The binder covers a helical surface of an HPt domain-containing protein from an Actinomycetes bacterium. Small and hydrophobic side chains fill the middle of this patch, and charged ones line its edges. The binder is a nanobody (VHH).

Target sequence: MTRRRAQESAAVQAHITRRQDDLLARAMTMLADCPDDTLPAQVHRLVGTLGTYQLMEASALMRACEGDLQGSGPPPREVAVIRRTTLTSLSEIVAARGAYHEGTSPQ

Starting nanobody: DVQLQESGGGLVQAGGSLRLSCAASGSGSPFVRMGWWRQAPGKEREFVARIDIRGNTDLADSVKGRFTISIDSAENTLALQMNRLKPEDTAVYYCFAKNVDDYWGQGTQVTVSS

Folding the sequences together gives this model.
């Protein structure tokens, strides 16, 4: 790969990384805010979108969440547990990206 | 279980400045949104400022240009810089944070004298 092509590839990758981070933040916000009755549709949409952006672990997490919400769904108490569990797991994925990208200092 | 603790309140003369801080303790998911509300005696609690996980901020019209909200995401610490304070800013200021659940602090008094 030539120097110019390497520089162009790095710029494309930086753009993709920024878009990935934005999408993950939107997914976390959706899990916190989305009304129960629209949640299954929003989760379904995110499975595909996260996959398109090569966020396969997050996409798989959303697919698991989608499965937990099947049909007319679990009662509101169980939906809240599903949201908390999914949000926590998603936040762990986000934290791992930040630590890896920044070369985390010990604390 | 998550607890929020405000600090930095006090008495200040009109035109002065204060910086409020809110520290989060306990275990829980990262917050997707944090903010400040205030309540003056005899009034309903009102919105002051909010910051989301992407860093977007929103401030009440009455404080725009005077107050700045910021967050240290590594320590889950929220700050409110309050400049050019007016007697009308006198209130108890409450820290707010949200993941799936909503969390409120106990409040810190800000008193602005003429």
């Amino acid at each position: 790969m030539t120097r110019r092509r390497a520089q162009e590839s790095a710029a494309v990758q930086a753009h993709i990384t920024r878009r990935q981070d934005d999408l993950l933040a939107r997914a976390m916000t959706m899990l916190a805010d989305c009304p129960d009755d629209t949640l299954p549709a929003q989760v379904h949409r995110l499975v595909g979108t996260l996959g398109t952006y090569q966020l396969m672990e997050a996409s798989a997490l959303m697919r698991a969440c989608e499965g937990d919400l099947q049909g007319s769904g679990p009662p509101p108490r169980e939906v809240a547990v599903i949201r908390r569990t999914t949000l926590t797991s998603l936040s762990e994925i986000v934290a791992a990206r930040g630590a890896y990208h920044e070369g985390t200092s010990p604390q | 279980d998550v607890q929020l603790q405000e600090s930095g309140g006090g008495l200040v003369q009109a035109g002065g400045s204060l910086r409020l801080s809110c520290a989060a303790s306990g275990s829980g998911s990262p917050f997707v949104r944090m903010g400040w509300w205030r309540q003056a005696p005899g009034k309903e609690r009102e919105f002051v400022a909010r910051i989301d996980i992407r860093g977007n901020t929103d401030l009440a019209d009455s404080v725009k240009g005077r107050f700045t909200i910021s967050i240290d995401s590594a320590e889950n610490t929220l700050a409110l810089q309050m400049n050019r304070l007016k007697p009308e800013d006198t209130a108890v200021y409450y820290c707010f944070a949200k993941n799936v659940d909503d969390y409120w602090g106990q409040g810190t008094q800000v008193t602005v004298s003429s």

Numbering is sequential along each chain, with no antibody scheme applied. All structures and binding outcomes here are computed, not measured.

At the start, binder V32 in CDR1 and I53 in CDR2 flank target M28, while V100 in CDR3 rests on target R83, R84 and L87. Binder R54, R33 and D101 form salt bridges with target D22, D33 and R84, respectively. Each mutant is built on the incumbent, the best design so far, and compared with it.

## S29E

Binder S29 in CDR1 lies against target L87 and hydrogen-bonds to T88. With glutamate there, the design comes out ahead in the prediction and becomes the incumbent.

E29 only grazes target R84, so the benefit probably arises elsewhere. Binder P30 reaches P106 in the target's C-terminal tail, the backbone of binder I53 hydrogen-bonds to tail residues H101 and T104, and binder R54 no longer sits near the like charge of target R26.

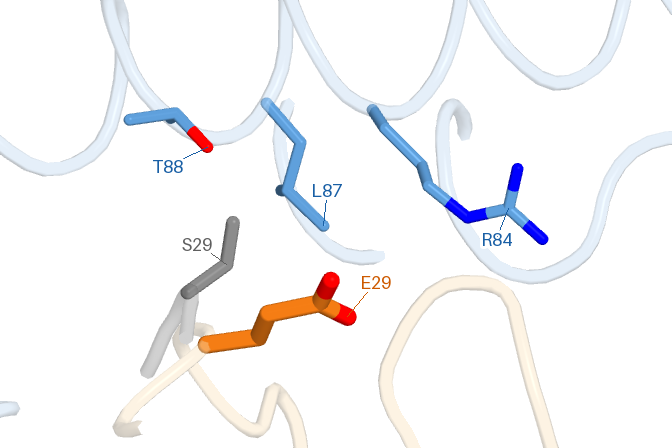
S29E with target R84, L87 and T88; close-ups show old side chains in gray, new ones in orange and target residues in blue. Each close-up shows one of several predicted models, with close polar atoms joined by dashes; the text counts only contacts that most of the models share.

## R54K/K98R/N99H

Binder R54 touches target D21 and A25, pairs with D22 and hydrogen-bonds to the A99 backbone. In CDR3, K98 meets target A32 and D33, and N99 brushes A32 and L87. The mutant comes out far behind in the prediction, with no reliable placement on the target. Both basic positions stay positive, so keeping charge is evidently not enough.

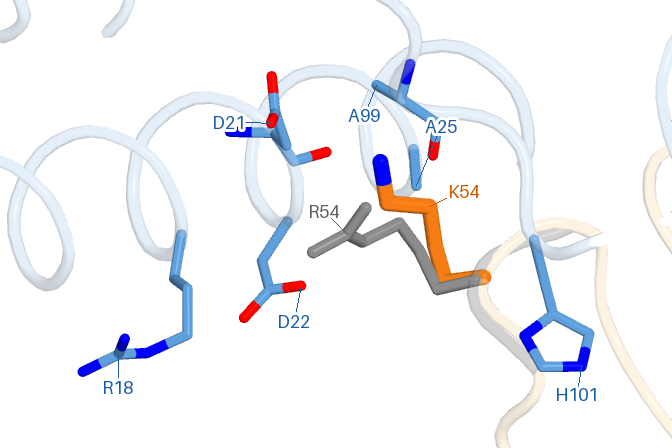
R54K, overlaid on the incumbent's pose, near target D21, D22, A25 and A99.

## P30I/R33Y/D52V

Binder P30 contacts target L87, S91 and P106, R33 pairs with target D33, and D52 in CDR2 skims target T104. The prediction puts this mutant far behind and cannot dock it convincingly. Tyrosine cannot replace the salt bridge, a plausible cost, though the three mutations are not separated.

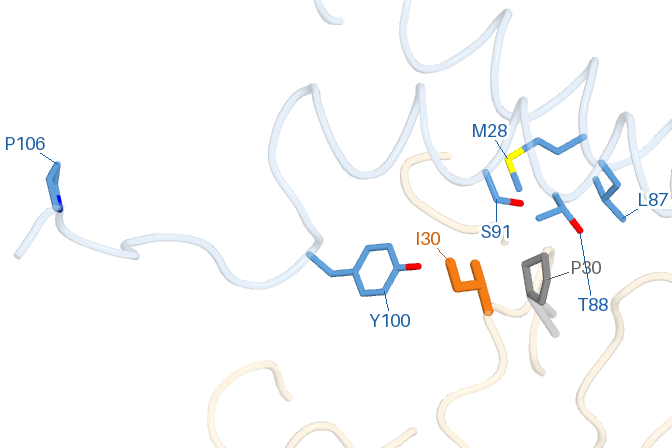
P30I near target L87, S91 and P106.

## I53L

Binder I53 rests on target A25, M28 and Y100, and its backbone bonds to H101 and T104. Leucine comes out behind in the prediction.

L53 keeps only target A25 and M28, while binder P30 loses target P106 and binder R54 loses target D21 and A99. In this background, moving the side chain's branch point seems to loosen the modelled hold on the tail.

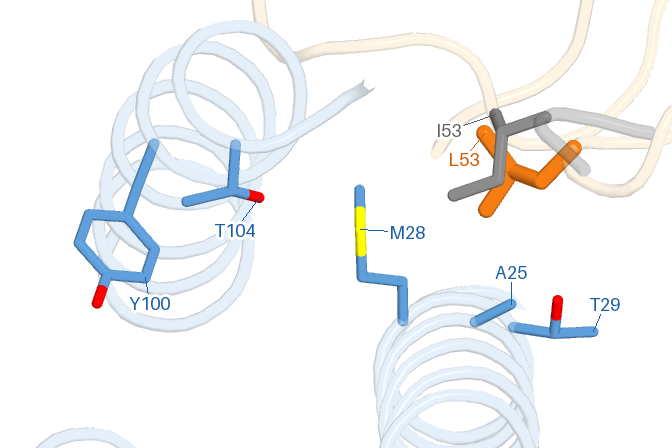
I53L among target A25, M28, Y100 and T104.

## V32I/G55I/V100K

Binder V32 sits on target M28, T29 and A32, G55 in CDR2 just reaches target H101, and V100 leans on target R83 and R84. This combination lands far behind in the prediction, and its position is unresolved. A lysine beside two arginines may be repelled, and replacing glycine may strain CDR2.

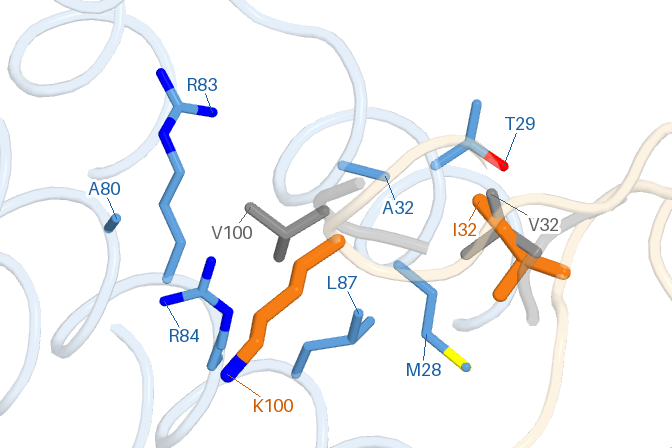
V32I and V100K, overlaid on the incumbent's pose, with target M28, T29, A32, R83 and R84.

## P30W/V32S/R54D

The mutations replace binder P30 on target L87, S91 and P106, V32 beside target M28, and R54 opposite target D22. The result is far behind in the prediction, without a dependable complex. Aspartate would face two acids, target D21 and D22, and serine offers less nonpolar surface; either could contribute.

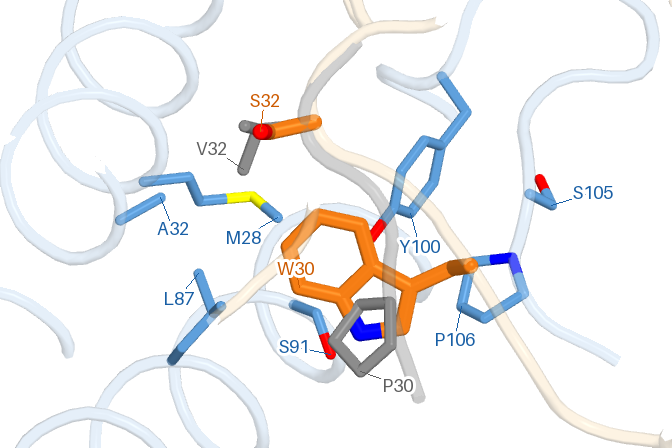
P30W and V32S, overlaid on the incumbent's pose, near target M28, A32, L87 and P106.

## K98R

Binder K98, at the base of CDR3, touches target A32 and D33. Arginine comes out far behind in the prediction, and no credible arrangement emerges. Its broader tip may fit poorly here. This mutation alone could account for the outcome of R54K/K98R/N99H.

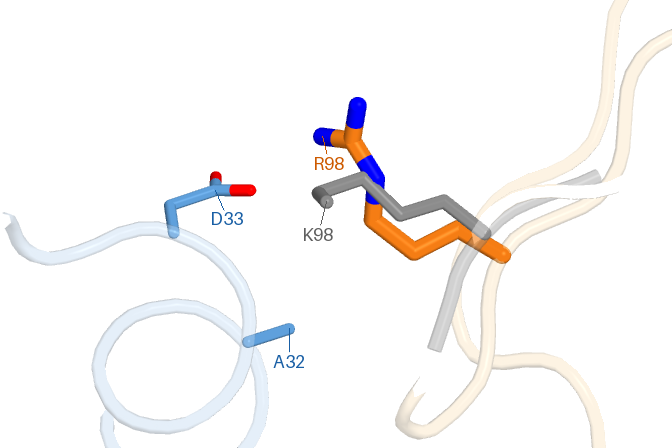
K98R, overlaid on the incumbent's pose, beside target A32 and D33.

## V32L/I53R/G55L

Binder V32 and I53 share target M28, and G55 lightly touches target H101. In the prediction the mutant falls far behind and has no settled location. Arginine brings charge into a nonpolar contact, which may be costly, but both leucines also add bulk.

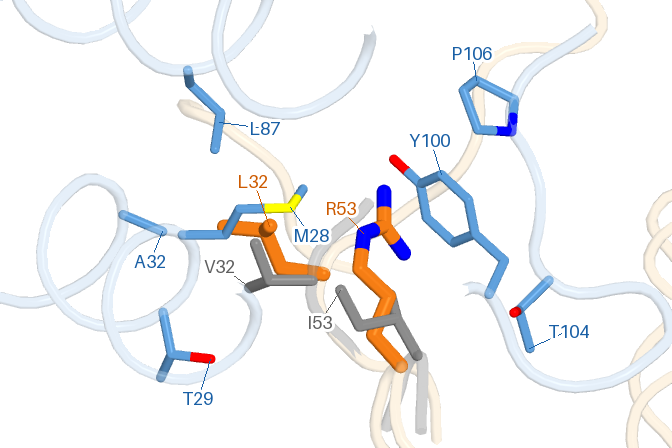
I53R and V32L, overlaid on the incumbent's pose, around target M28, T29, A32 and Y100.

## E29G/P30F/N99R

Binder E29 grazes target R84, P30 lies on target L87, S91 and P106, and N99 brushes target A32 and L87. The mutant comes out far behind in the prediction.

The nanobody shifts, with F30 on target V94 and A95 and little contact from G29 or R99. Binder I53 loses both backbone bonds to the tail, binder V32 leaves target T29, and binder R54 approaches target R26. Those losses and the charge repulsion probably outweigh the new packing.

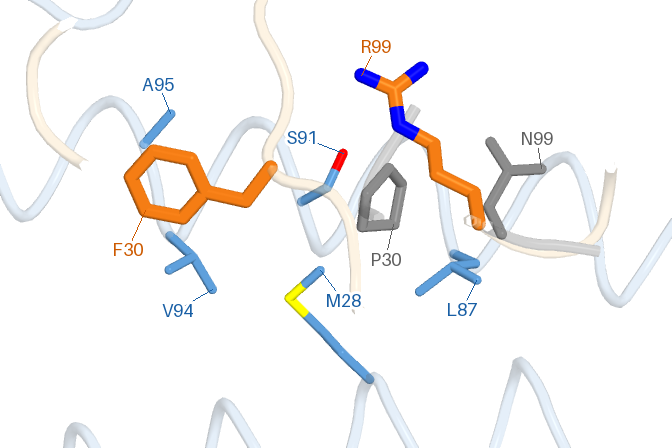
P30F and N99R, with the old binder overlaid on the new pose, near target L87, S91, V94 and A95.

## E29D/R33M/D101R

Binder E29 is marginally in contact with target R84, while R33 and D101 form salt bridges with target D33 and R84. The prediction leaves this mutant far behind, with its docking uncertain. Removing both ion pairs and setting arginine against arginine is a likely explanation.

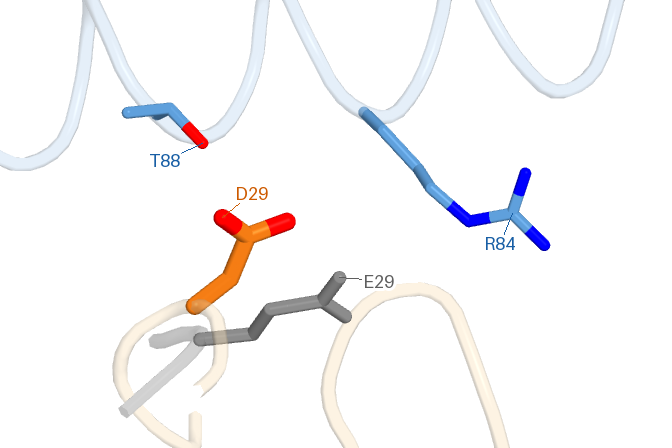
E29D, overlaid on the incumbent's pose, with target R84 and T88.

## V32L/G55S/N99V

Binder V32 covers target M28, T29 and A32, whereas G55 and N99 hardly reach the target. The mutant ends up far behind in the prediction, lacking a trustworthy placement. It shares V32L and the loss of G55 with V32L/I53R/G55L, so crowding or loop strain is possible, but the contacts do not identify a cause.

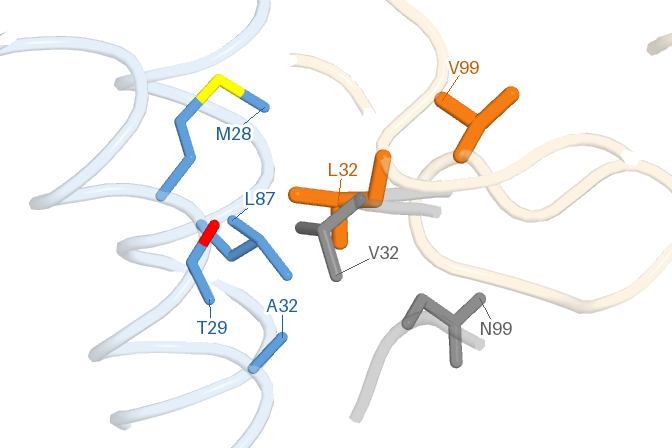
V32L and N99V near target M28, T29, A32 and L87.

## P30F/V32I/I53F

Binder P30 touches target L87, S91 and P106, while V32 and I53 flank target M28, with I53 also holding the tail. These larger side chains come out behind in the prediction.

I32 keeps valine's partners. F30 meets target M28 and S91, and F53 retains only A25 and M28. Binder R54 loses its bond to target A99, and framework I71 leaves target T104. The rings may take up room the tail needs.

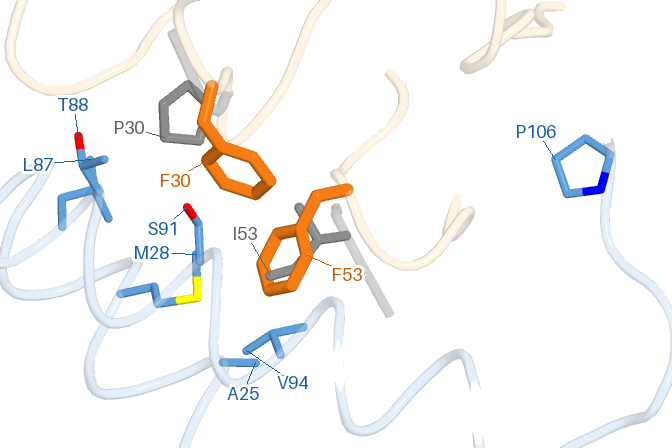
I53F and P30F with target A25, M28, S91 and P106.

## R33F/G55R/V100E

Binder R33 pairs with target D33, G55 skims target H101, and V100 rests on target R83 and R84. The mutant is far behind in the prediction and finds no clear binding mode. Although glutamate could complement the arginines, it comes with the loss of a salt bridge, a glycine and a nonpolar contact, any of which may matter.

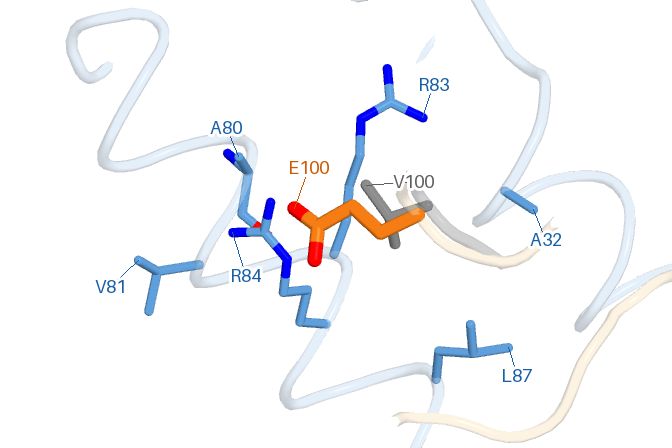
V100E, overlaid on the incumbent's pose, beside target R83, R84 and L87.

## E29P/P30I/M34I

In CDR1, E29 grazes target R84, P30 contacts target L87, S91 and P106, and M34 has no steady partner. This mutant comes out ahead in the prediction, and all three mutations carry forward.

P29 lies on target L87 and T88. I30 reaches target V94, A95, Y100 and T104 and bonds to S91 through its backbone, while I34 just brushes the tail. Binder F31 gains packing and a backbone bond with target T104, and framework V2 meets target P106. Binder I53 and I71 lose target T104, and binder R54 loses its A99 bond.

Moving the proline plausibly reshapes CDR1 to fit between helix and tail; unlike proline, isoleucine can also donate a backbone hydrogen bond. P30I fared badly alongside R33Y/D52V, so context matters.

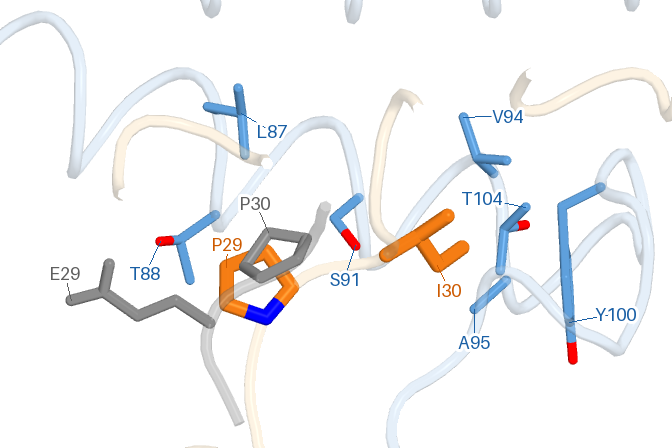
P30I and E29P with target L87, T88, S91, V94, A95 and Y100.

## I53L/D58E/N99D

Binder I53 contacts target A25, M28 and Y100 and bonds to the H101 backbone. D58 in CDR2 has no steady contact, and N99 brushes target A32 and L87. The prediction places the mutant ahead, making it the incumbent.

D99 forms a salt bridge with target R84, E58 stays clear, and L53 keeps all of isoleucine's contacts. Framework A24 gains a backbone bond with target Q107, binder F31 adds target S105, and binder R54 regains target A99. Binder P29 loses target T88, and binder S73 loses its bond to target E102. The new ion pair may help, though it is not isolated. Leucine is now accommodated, perhaps because CDR1 also secures the tail.

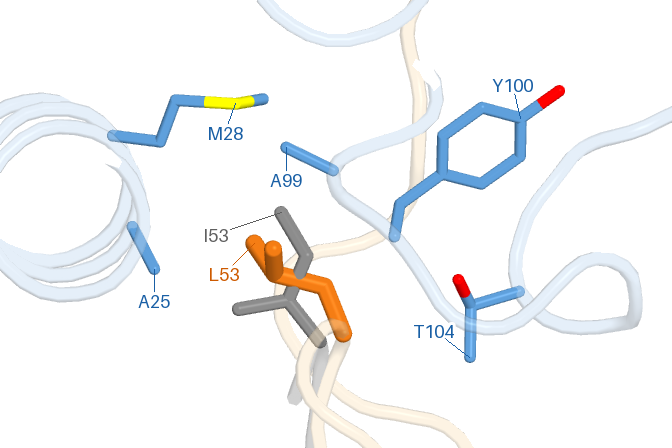
I53L with target A25, M28 and Y100.

## R54H

Binder R54 touches target D21 and A25, pairs with D22 and bonds to the A99 backbone. Histidine comes out far behind in the prediction.

H54 contacts target D22, A25 and R26, with a hydrogen bond to D22 replacing the salt bridge. The backbone bonds from binder L53 to target H101 and binder A24 to target Q107 disappear. Arginine's charge and reach probably tie helix and tail together as the shorter, mostly neutral histidine cannot.

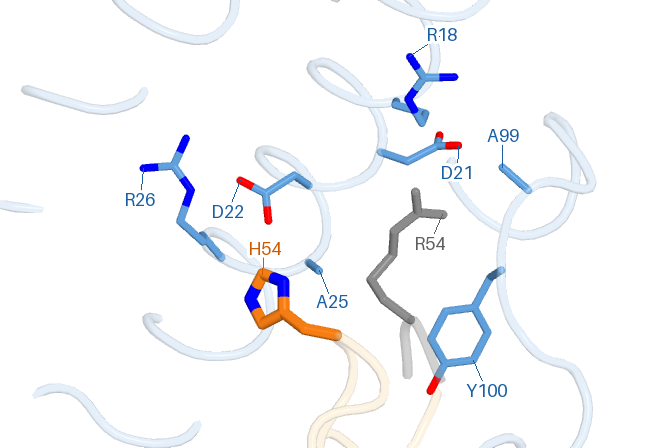
R54H near target D21, D22, A25, R26 and A99.

## P29E/F31M/V100I

Binder P29 rests on target L87, F31 lies along target T104 to P106, and V100 meets target R83, R84 and L87. The mutant comes out far behind in the prediction and cannot be placed with confidence. Glutamate worked at position 29 earlier, but may not suit the remodelled loop; losing the ring or enlarging V100 could also be responsible.

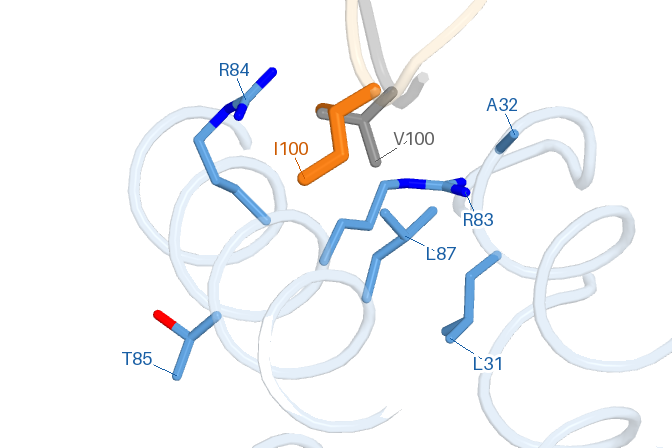
V100I, overlaid on the incumbent's pose, against target R83, R84 and L87.

## What the target wants

The best design is the I53L/D58E/N99D mutant, which differs from the start by S29P/P30I/M34I/I53L/D58E/N99D. It comes out far ahead of the start in the prediction, with a confidently modelled interface.

Final nanobody: DVQLQESGGGLVQAGGSLRLSCAASGSGPIFVRIGWWRQAPGKEREFVARIDLRGNTELADSVKGRFTISIDSAENTLALQMNRLKPEDTAVYYCFAKDVDDYWGQGTQVTVSS

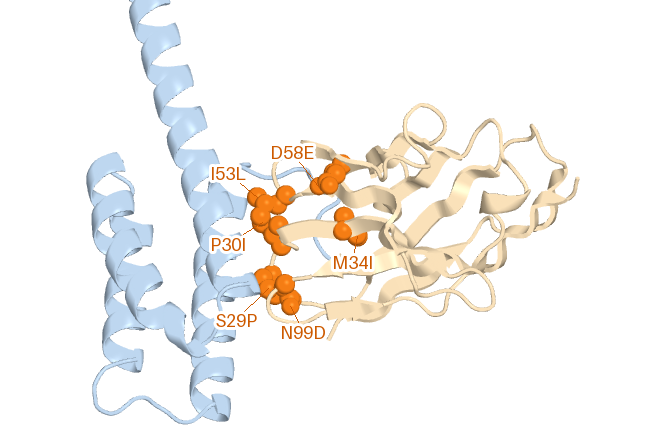
The final complex, with the target in pale blue, the binder in pale orange and side chains that differ from the start as orange spheres.

The predictions favor moderately sized nonpolar residues in the centre: binder P29 on target L87, I30 near target V94 and Y100, V32 and L53 around target M28, and V100 against target R83, R84 and L87. They also favor holding the target's tail through the backbones of binder A24, F31 and L53, supported by the F31 ring.

At the edges, the favored designs pair binder R54 with target D22, binder R33 with target D33, and binder D99 and D101 with target R84. Single mutations give the clearest evidence, supporting arginine over histidine at binder position 54 and lysine over arginine at 98.

On weaker evidence from combined mutations, the predictions argue against aromatic rings at binder positions 30 and 53, replacing binder R33 or G55, and adding positive charge near target R83 and R84.